Engineer: The target is an HMA domain-containing protein from a Nitrospirota bacterium, possibly just one domain of it: MALTVGLAVFQPAGASHAAMERVPVMLTGPGCDTHENELSKALLTLQGVNAAHFHRIPDHVLVDITVGMITPEELVQHLNTAATSWQCRAEIMQSCITAPPAPQTRKDAP

The starting antibody Fv, numbered sequentially along each chain, is: VH: EVQLVESGGGLVQPGGSLRLSCAASGFTLSDYLMHWVRQAPGKGLEWVAVVLPSVDLINYADSVKGRFTISADTSKNTAYLQMNSLRAEDTAVYYCSRLDPERGLELDYWGQGTLVTVSS VL: DIQMTQSPSSLSASVGDRVTITCRASQDISGPVAWYQQKPGKAPKLLIYSTDILESGVPSRFSGSRSGTDFTLTISSLQPEDFATYYCQQSLGLLGPWTFGQGTKVEIK

Analyst: All structures and outcomes here are predicted by a model, with no experimental check.

Engineer: The first trial is H:Y32F/H:L52I, in the heavy chain's CDR-H1 and CDR-H2. How does it fare?

Analyst: It is predicted to bind far worse than the start. H:Y32 hydrogen-bonds to target D108, while H:L52 only grazes target L44. Phenylalanine lacks tyrosine's hydroxyl, which may matter, but the variant has no reliable pose to inspect, and either mutation could be responsible.

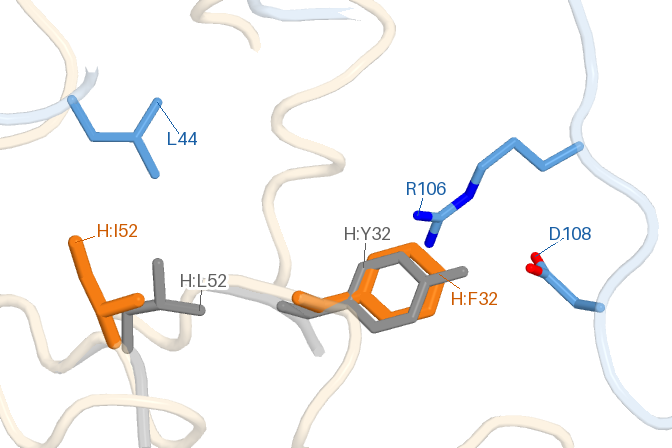
H:Y32F/H:L52I overlaid on the starting pose near target L44, R106 and D108, with old side chains gray, new ones orange and target residues blue. Only one of the repeated predictions is pictured each time, with dashes for its possible hydrogen bonds; the text goes by what most predictions agree on, which may be fewer bonds.

Engineer: What about H:R98K in CDR-H3 with L:G31S in the light chain's CDR-L1?

Analyst: Computed binding drops sharply, and the antibody cannot be placed with confidence. Originally H:R98 just brushes target D108, and L:G31 just brushes target T66. Such faint contacts don't explain the loss.

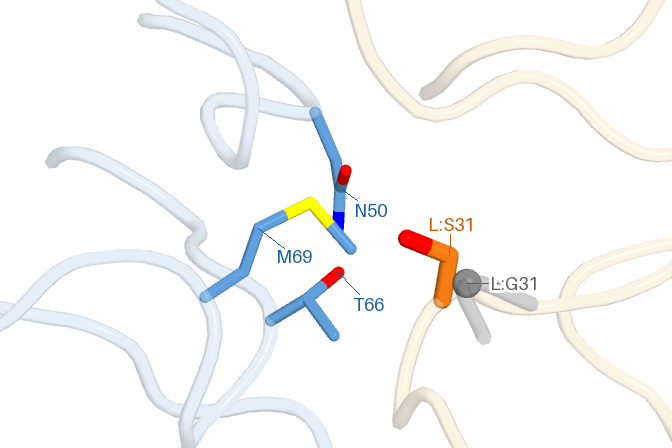
L:G31S overlaid on the starting pose, beside target N50, T66 and M69.

Engineer: Next is H:V55S/H:G104P, in CDR-H2 and CDR-H3.

Analyst: That is expected to be a much weaker binder. H:V55 rests against target helix residue N37, and H:G104 lies at the edge of target N50 and A51. Serine offers less packing surface and proline restricts a formerly flexible backbone, but without a dependable pose, neither can be singled out.

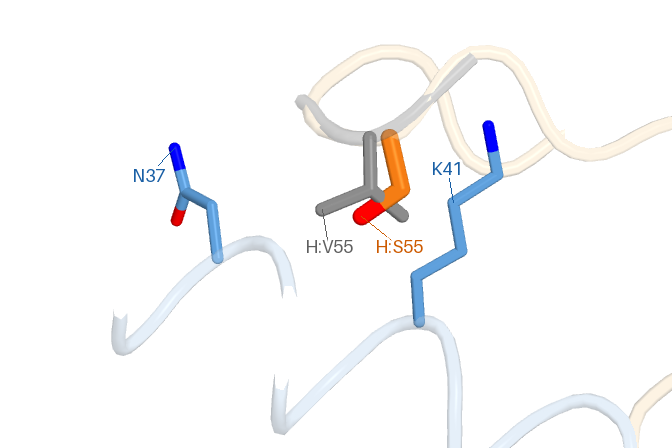
H:V55S overlaid on the starting pose, near target N37 and K41.

Engineer: And L:I29W/L:L94R, in CDR-L1 and CDR-L3?

Analyst: The pair is predicted to bind much worse, with no settled pose. L:I29 sits against target G68 and M69, and L:L94 against target L44 and N50. Tryptophan may be too bulky for the first site, or arginine too long and polar for the second.

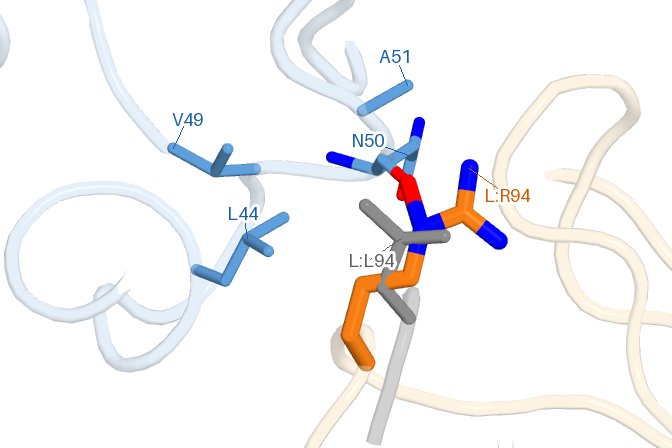
L:L94R with target L44, V49, N50 and A51.

Engineer: Suppose position L:94 takes serine, in H:F27L/L:L94S?

Analyst: Computed binding again falls a long way, and the placement is uncertain. Serine would give up much of leucine's nonpolar surface beside target L44. H:F27 hardly reaches target A109, though it may help support CDR-H1.

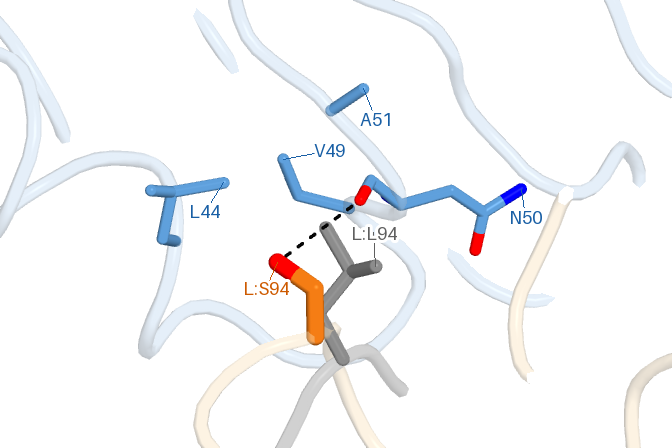
L:L94S with target L44, V49, N50 and A51.

Engineer: What does H:L105P/L:L94F do, across the two CDR3 loops?

Analyst: It gives a far weaker predicted binder with no trustworthy pose. Both original leucines lean on target N50. Proline could distort CDR-H3, or the phenyl ring could fit poorly. The start remains the running best.

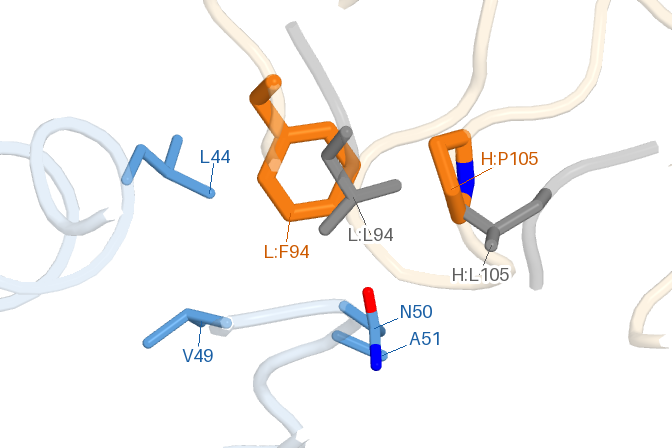
H:L105P/L:L94F around target L44, V49, N50 and A51.

Engineer: How about H:L57Q/H:P101G?

Analyst: Computed binding goes down steeply, and no convincing complex emerges. H:L57 covers target K41 and T45 on the helix, while H:P101 shares a backbone hydrogen bond with target strand residue A52. Glutamine makes the helix contact more polar, and glycine may loosen the loop that presents that bond.

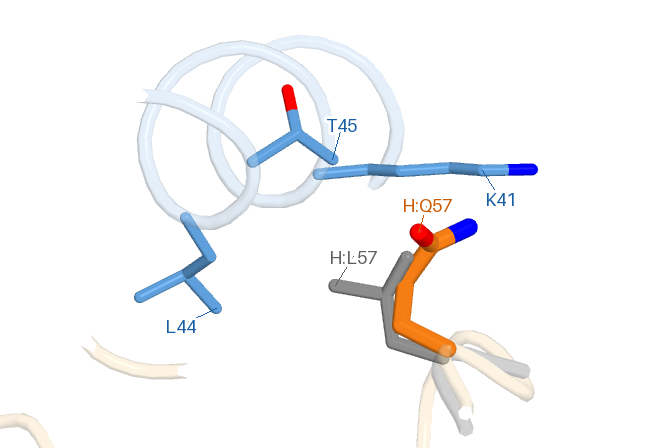
H:L57Q beside target K41, L44 and T45.

Engineer: Then comes H:V55L/L:G31P.

Analyst: This one is predicted to bind better and becomes the running best. Where valine packed only on target N37, H:L55 also reaches S40 and K41 and gains a hydrogen bond to K41 involving the backbone. L:P31 lays its ring against target M69, whereas glycine only skimmed T66. Both add nonpolar surface, a plausible source of the gain, but their shares can't be separated.

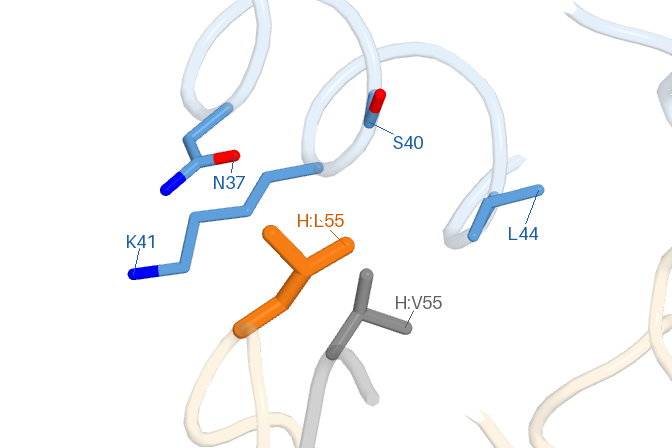
H:V55L with target N37, S40, K41 and L44.

Engineer: On that design, what happens with H:L55I/L:G93D?

Analyst: It is expected to bind far more weakly, and its pose is unresolved. Isoleucine changes the shape of the side chain lying along target N37, S40 and K41. L:G93 lightly touches target L46, G48 and V49, where aspartate might crowd the loop or bury a charge.

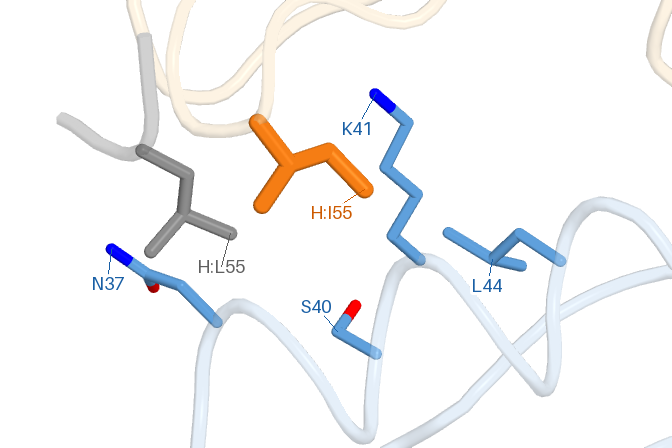
H:L55I with target N37, S40, K41 and L44.

Engineer: And L:D52R in CDR-L2, together with L:L94I?

Analyst: Predicted binding is much worse, without a reliable pose. L:D52 has no consistent target contact, so the contacts say little about reversing its charge. Isoleucine branches closer to the backbone than leucine and may sit differently against target L44 and N50.

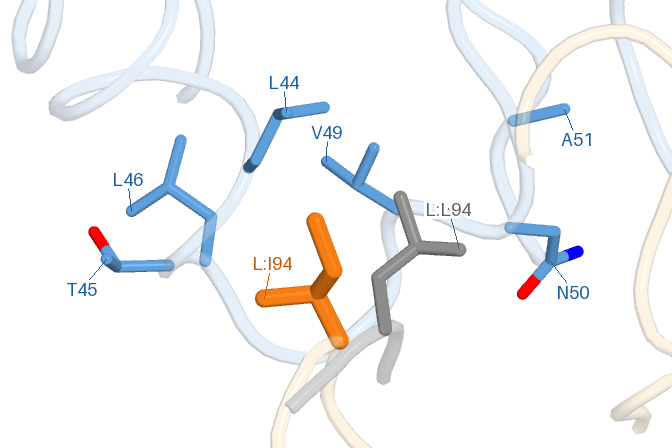
L:L94I overlaid on the earlier design's pose, near target L44, T45, N50 and A51.

Engineer: What about two neighbours in CDR-L1, L:I29V/L:S30V?

Analyst: Computed binding goes up, and both valines join the running best. L:V29 keeps isoleucine's packing on target G68 and M69, and L:V30 only grazes target T66, as serine did. The unchanged contacts leave the gain unexplained.

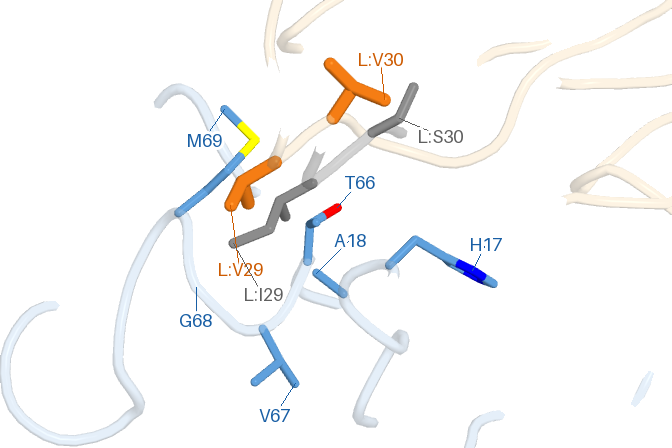
L:I29V/L:S30V near target T66, V67, G68 and M69.

Engineer: Next, H:L99Q/L:L94P.

Analyst: It is expected to be a stronger binder, and takes over as the running best. L:P94 keeps the contact with target L44 but gives up N50, and H:P101 now packs on L44 too. Meanwhile L:P32 leaves target M20, and L:Y49 leaves target P103. Proline may hold CDR-L3 in a useful shape. Neither leucine nor glutamine at H:99 steadily touches the target, though an indirect contribution is possible.

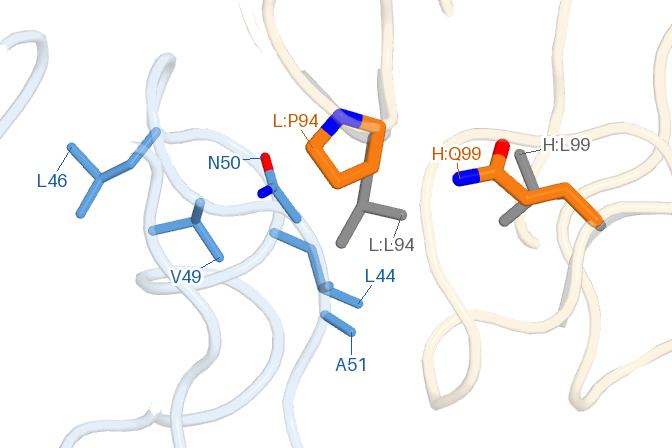
H:L99Q/L:L94P with target L44, L46, V49, N50 and A51.

Engineer: How do two isoleucines in CDR-H2 fare, H:L55I/H:L57I?

Analyst: Computed binding stays about level, so the running best keeps its leucines. H:I55 still packs on target N37, S40 and K41, although the hydrogen bond goes, and H:I57 still covers K41 and T45. The helix seems to accept either shape. That casts suspicion on L:G93D in the earlier pairing with H:L55I, though the background has since changed.

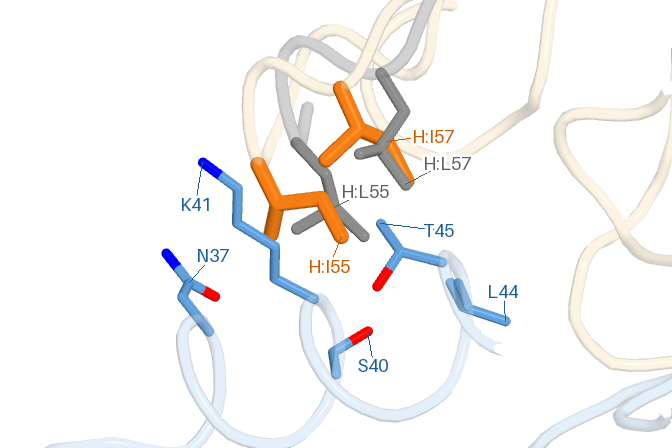
H:L55I/H:L57I along target N37, S40, K41, L44 and T45.

Engineer: What of two acidic residues, H:Y109D/L:P94E?

Analyst: The variant is predicted to bind far worse. H:D109 forms a salt bridge with target R106, where tyrosine had no lasting contact. H:D108 gains a backbone hydrogen bond to R106, and L:P32 regains target M20. However, positively charged H:R98 now lies close to R106, and H:E102 stops packing on target H53. L:E94 still touches target L44, but brings a charge beside that nonpolar residue. These costs may outweigh the new bonds.

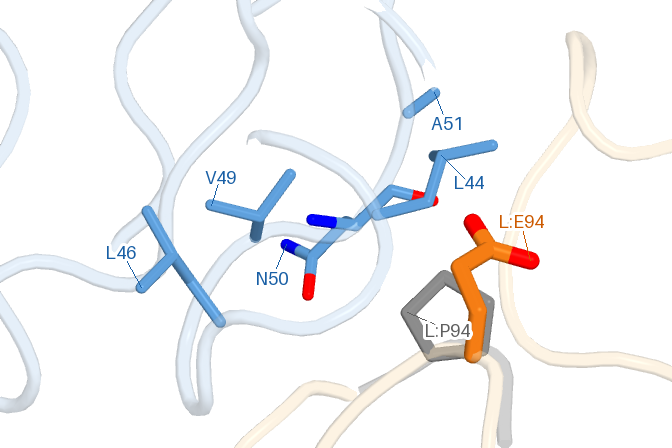
L:P94E with target L44, L46, V49, N50 and A51.

Engineer: And H:L105I/L:L92V?

Analyst: Predicted binding hardly moves, and neither mutation is kept. H:I105 packs on target N50 as leucine did. L:V92 preserves the packing on target Q47 and M69 and the backbone hydrogen bond with G48. Both sites appear to tolerate a similar aliphatic residue.

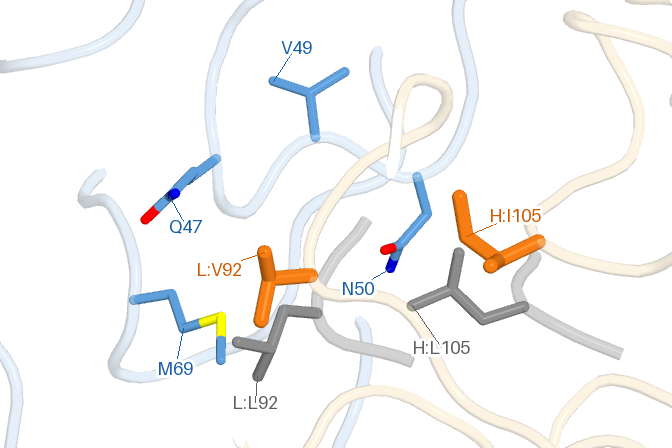
H:L105I/L:L92V with target Q47, V49, N50 and M69.

Engineer: What happens with H:L52R/H:G104F?

Analyst: It is expected to be a weaker binder. H:R52 only brushes target L44, like leucine. H:F104 trades glycine's faint contacts with target N50 and A51 for packing on M20, P100, A102 and P103, and the pose shifts. H:L57 moves from target T45 to L44, H:E102 gains a salt bridge with target R56, and H:R98 nears the like-charged target R106. H:P101 loses both target L44 and its backbone bond to A52. The ring may win peripheral contacts at the expense of central ones, though the arginine could contribute.

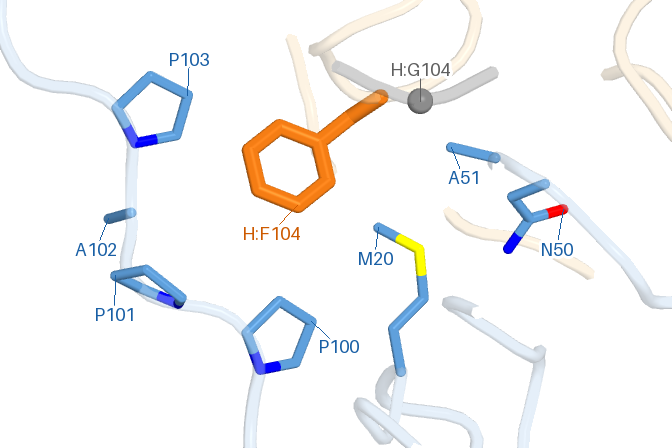
H:G104F among target M20, N50, A51, P100, A102 and P103.

Engineer: How does H:D100T/L:P31F turn out?

Analyst: Computed binding goes down heavily, leaving no credible pose. Phenylalanine replaces the compact proline against target M69 with a much larger ring and a freer backbone. H:D100 has no steady target contact but might help shape CDR-H3, so the cause stays open.

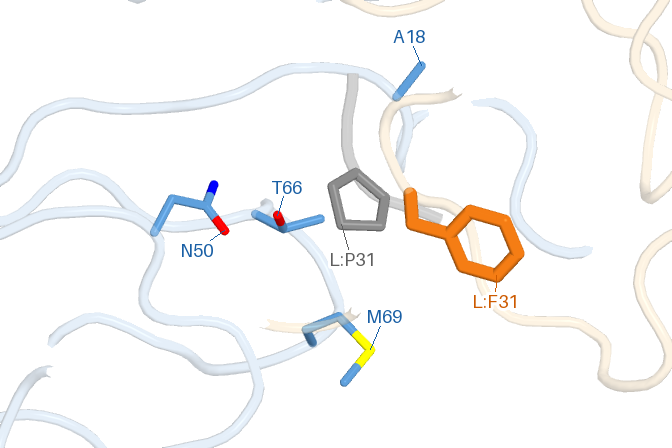
L:P31F near target A18, N50, T66 and M69.

Engineer: And H:L55D/L:L92E?

Analyst: It is predicted to bind about as well as the running best, which stays unchanged. H:D55 loses leucine's steady contacts with target N37, S40 and K41. L:E92 stops packing on target Q47 but keeps M69 and the backbone bond with G48, while L:G93 gains a backbone hydrogen bond to Q47. That bond may compensate, or the packing at H:55 may matter less than it appears.

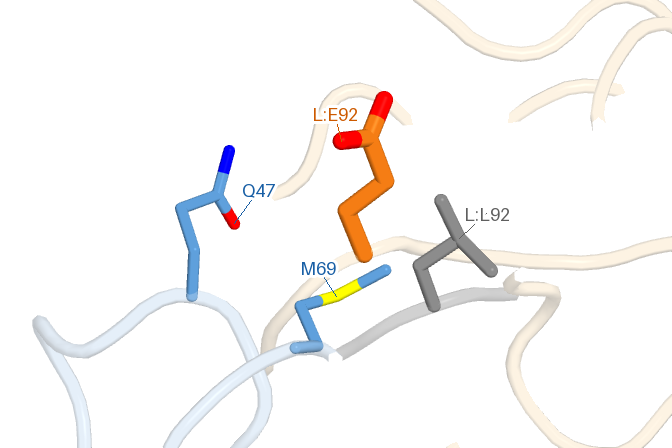
L:L92E beside target Q47 and M69.

Engineer: Which design is best overall?

Analyst: The one carrying H:V55L/H:L99Q/L:I29V/L:S30V/L:G31P/L:L94P. It is predicted to bind far better than the start, with a confidently modelled interface.

Its sequence is: VH: EVQLVESGGGLVQPGGSLRLSCAASGFTLSDYLMHWVRQAPGKGLEWVAVVLPSLDLINYADSVKGRFTISADTSKNTAYLQMNSLRAEDTAVYYCSRQDPERGLELDYWGQGTLVTVSS VL: DIQMTQSPSSLSASVGDRVTITCRASQDVVPPVAWYQQKPGKAPKLLIYSTDILESGVPSRFSGSRSGTDFTLTISSLQPEDFATYYCQQSLGPLGPWTFGQGTKVEIK

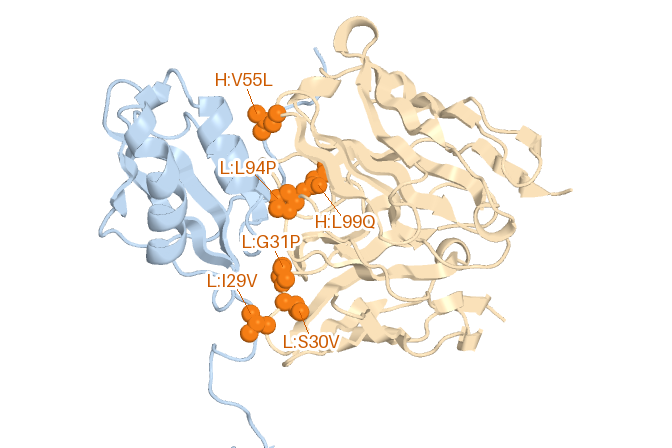
The whole final complex, with the target pale blue, the binder pale orange and side chains that differ from the start as orange spheres.

Engineer: So what does this target want from a binder?

Analyst: The predictions favor compact, mostly nonpolar side chains around a few backbone hydrogen bonds. On the target helix, leucine or isoleucine suits H:55 and H:57, covering N37, S40, K41 and T45, while prolines at H:101 and L:94 meet L44 and L:L95 meets T45. Along the target strand, H:P101 bonds to A52, H:E102 engages H53, and leucine or isoleucine at H:105 covers N50. At the target loops, L:V29 and L:P31 pack around M69, and L:92 keeps its backbone bond to G48 with leucine, valine or glutamate.

Charge can be tolerated, as at H:55 and L:92, but a new salt bridge is no guarantee of better predicted binding. The predictions lean against large aromatics at L:29, L:31 and H:104, charge at L:93 or L:94, and disturbing H:P101's bond to target A52. Because every trial changes two residues, these are tendencies inferred from pairs.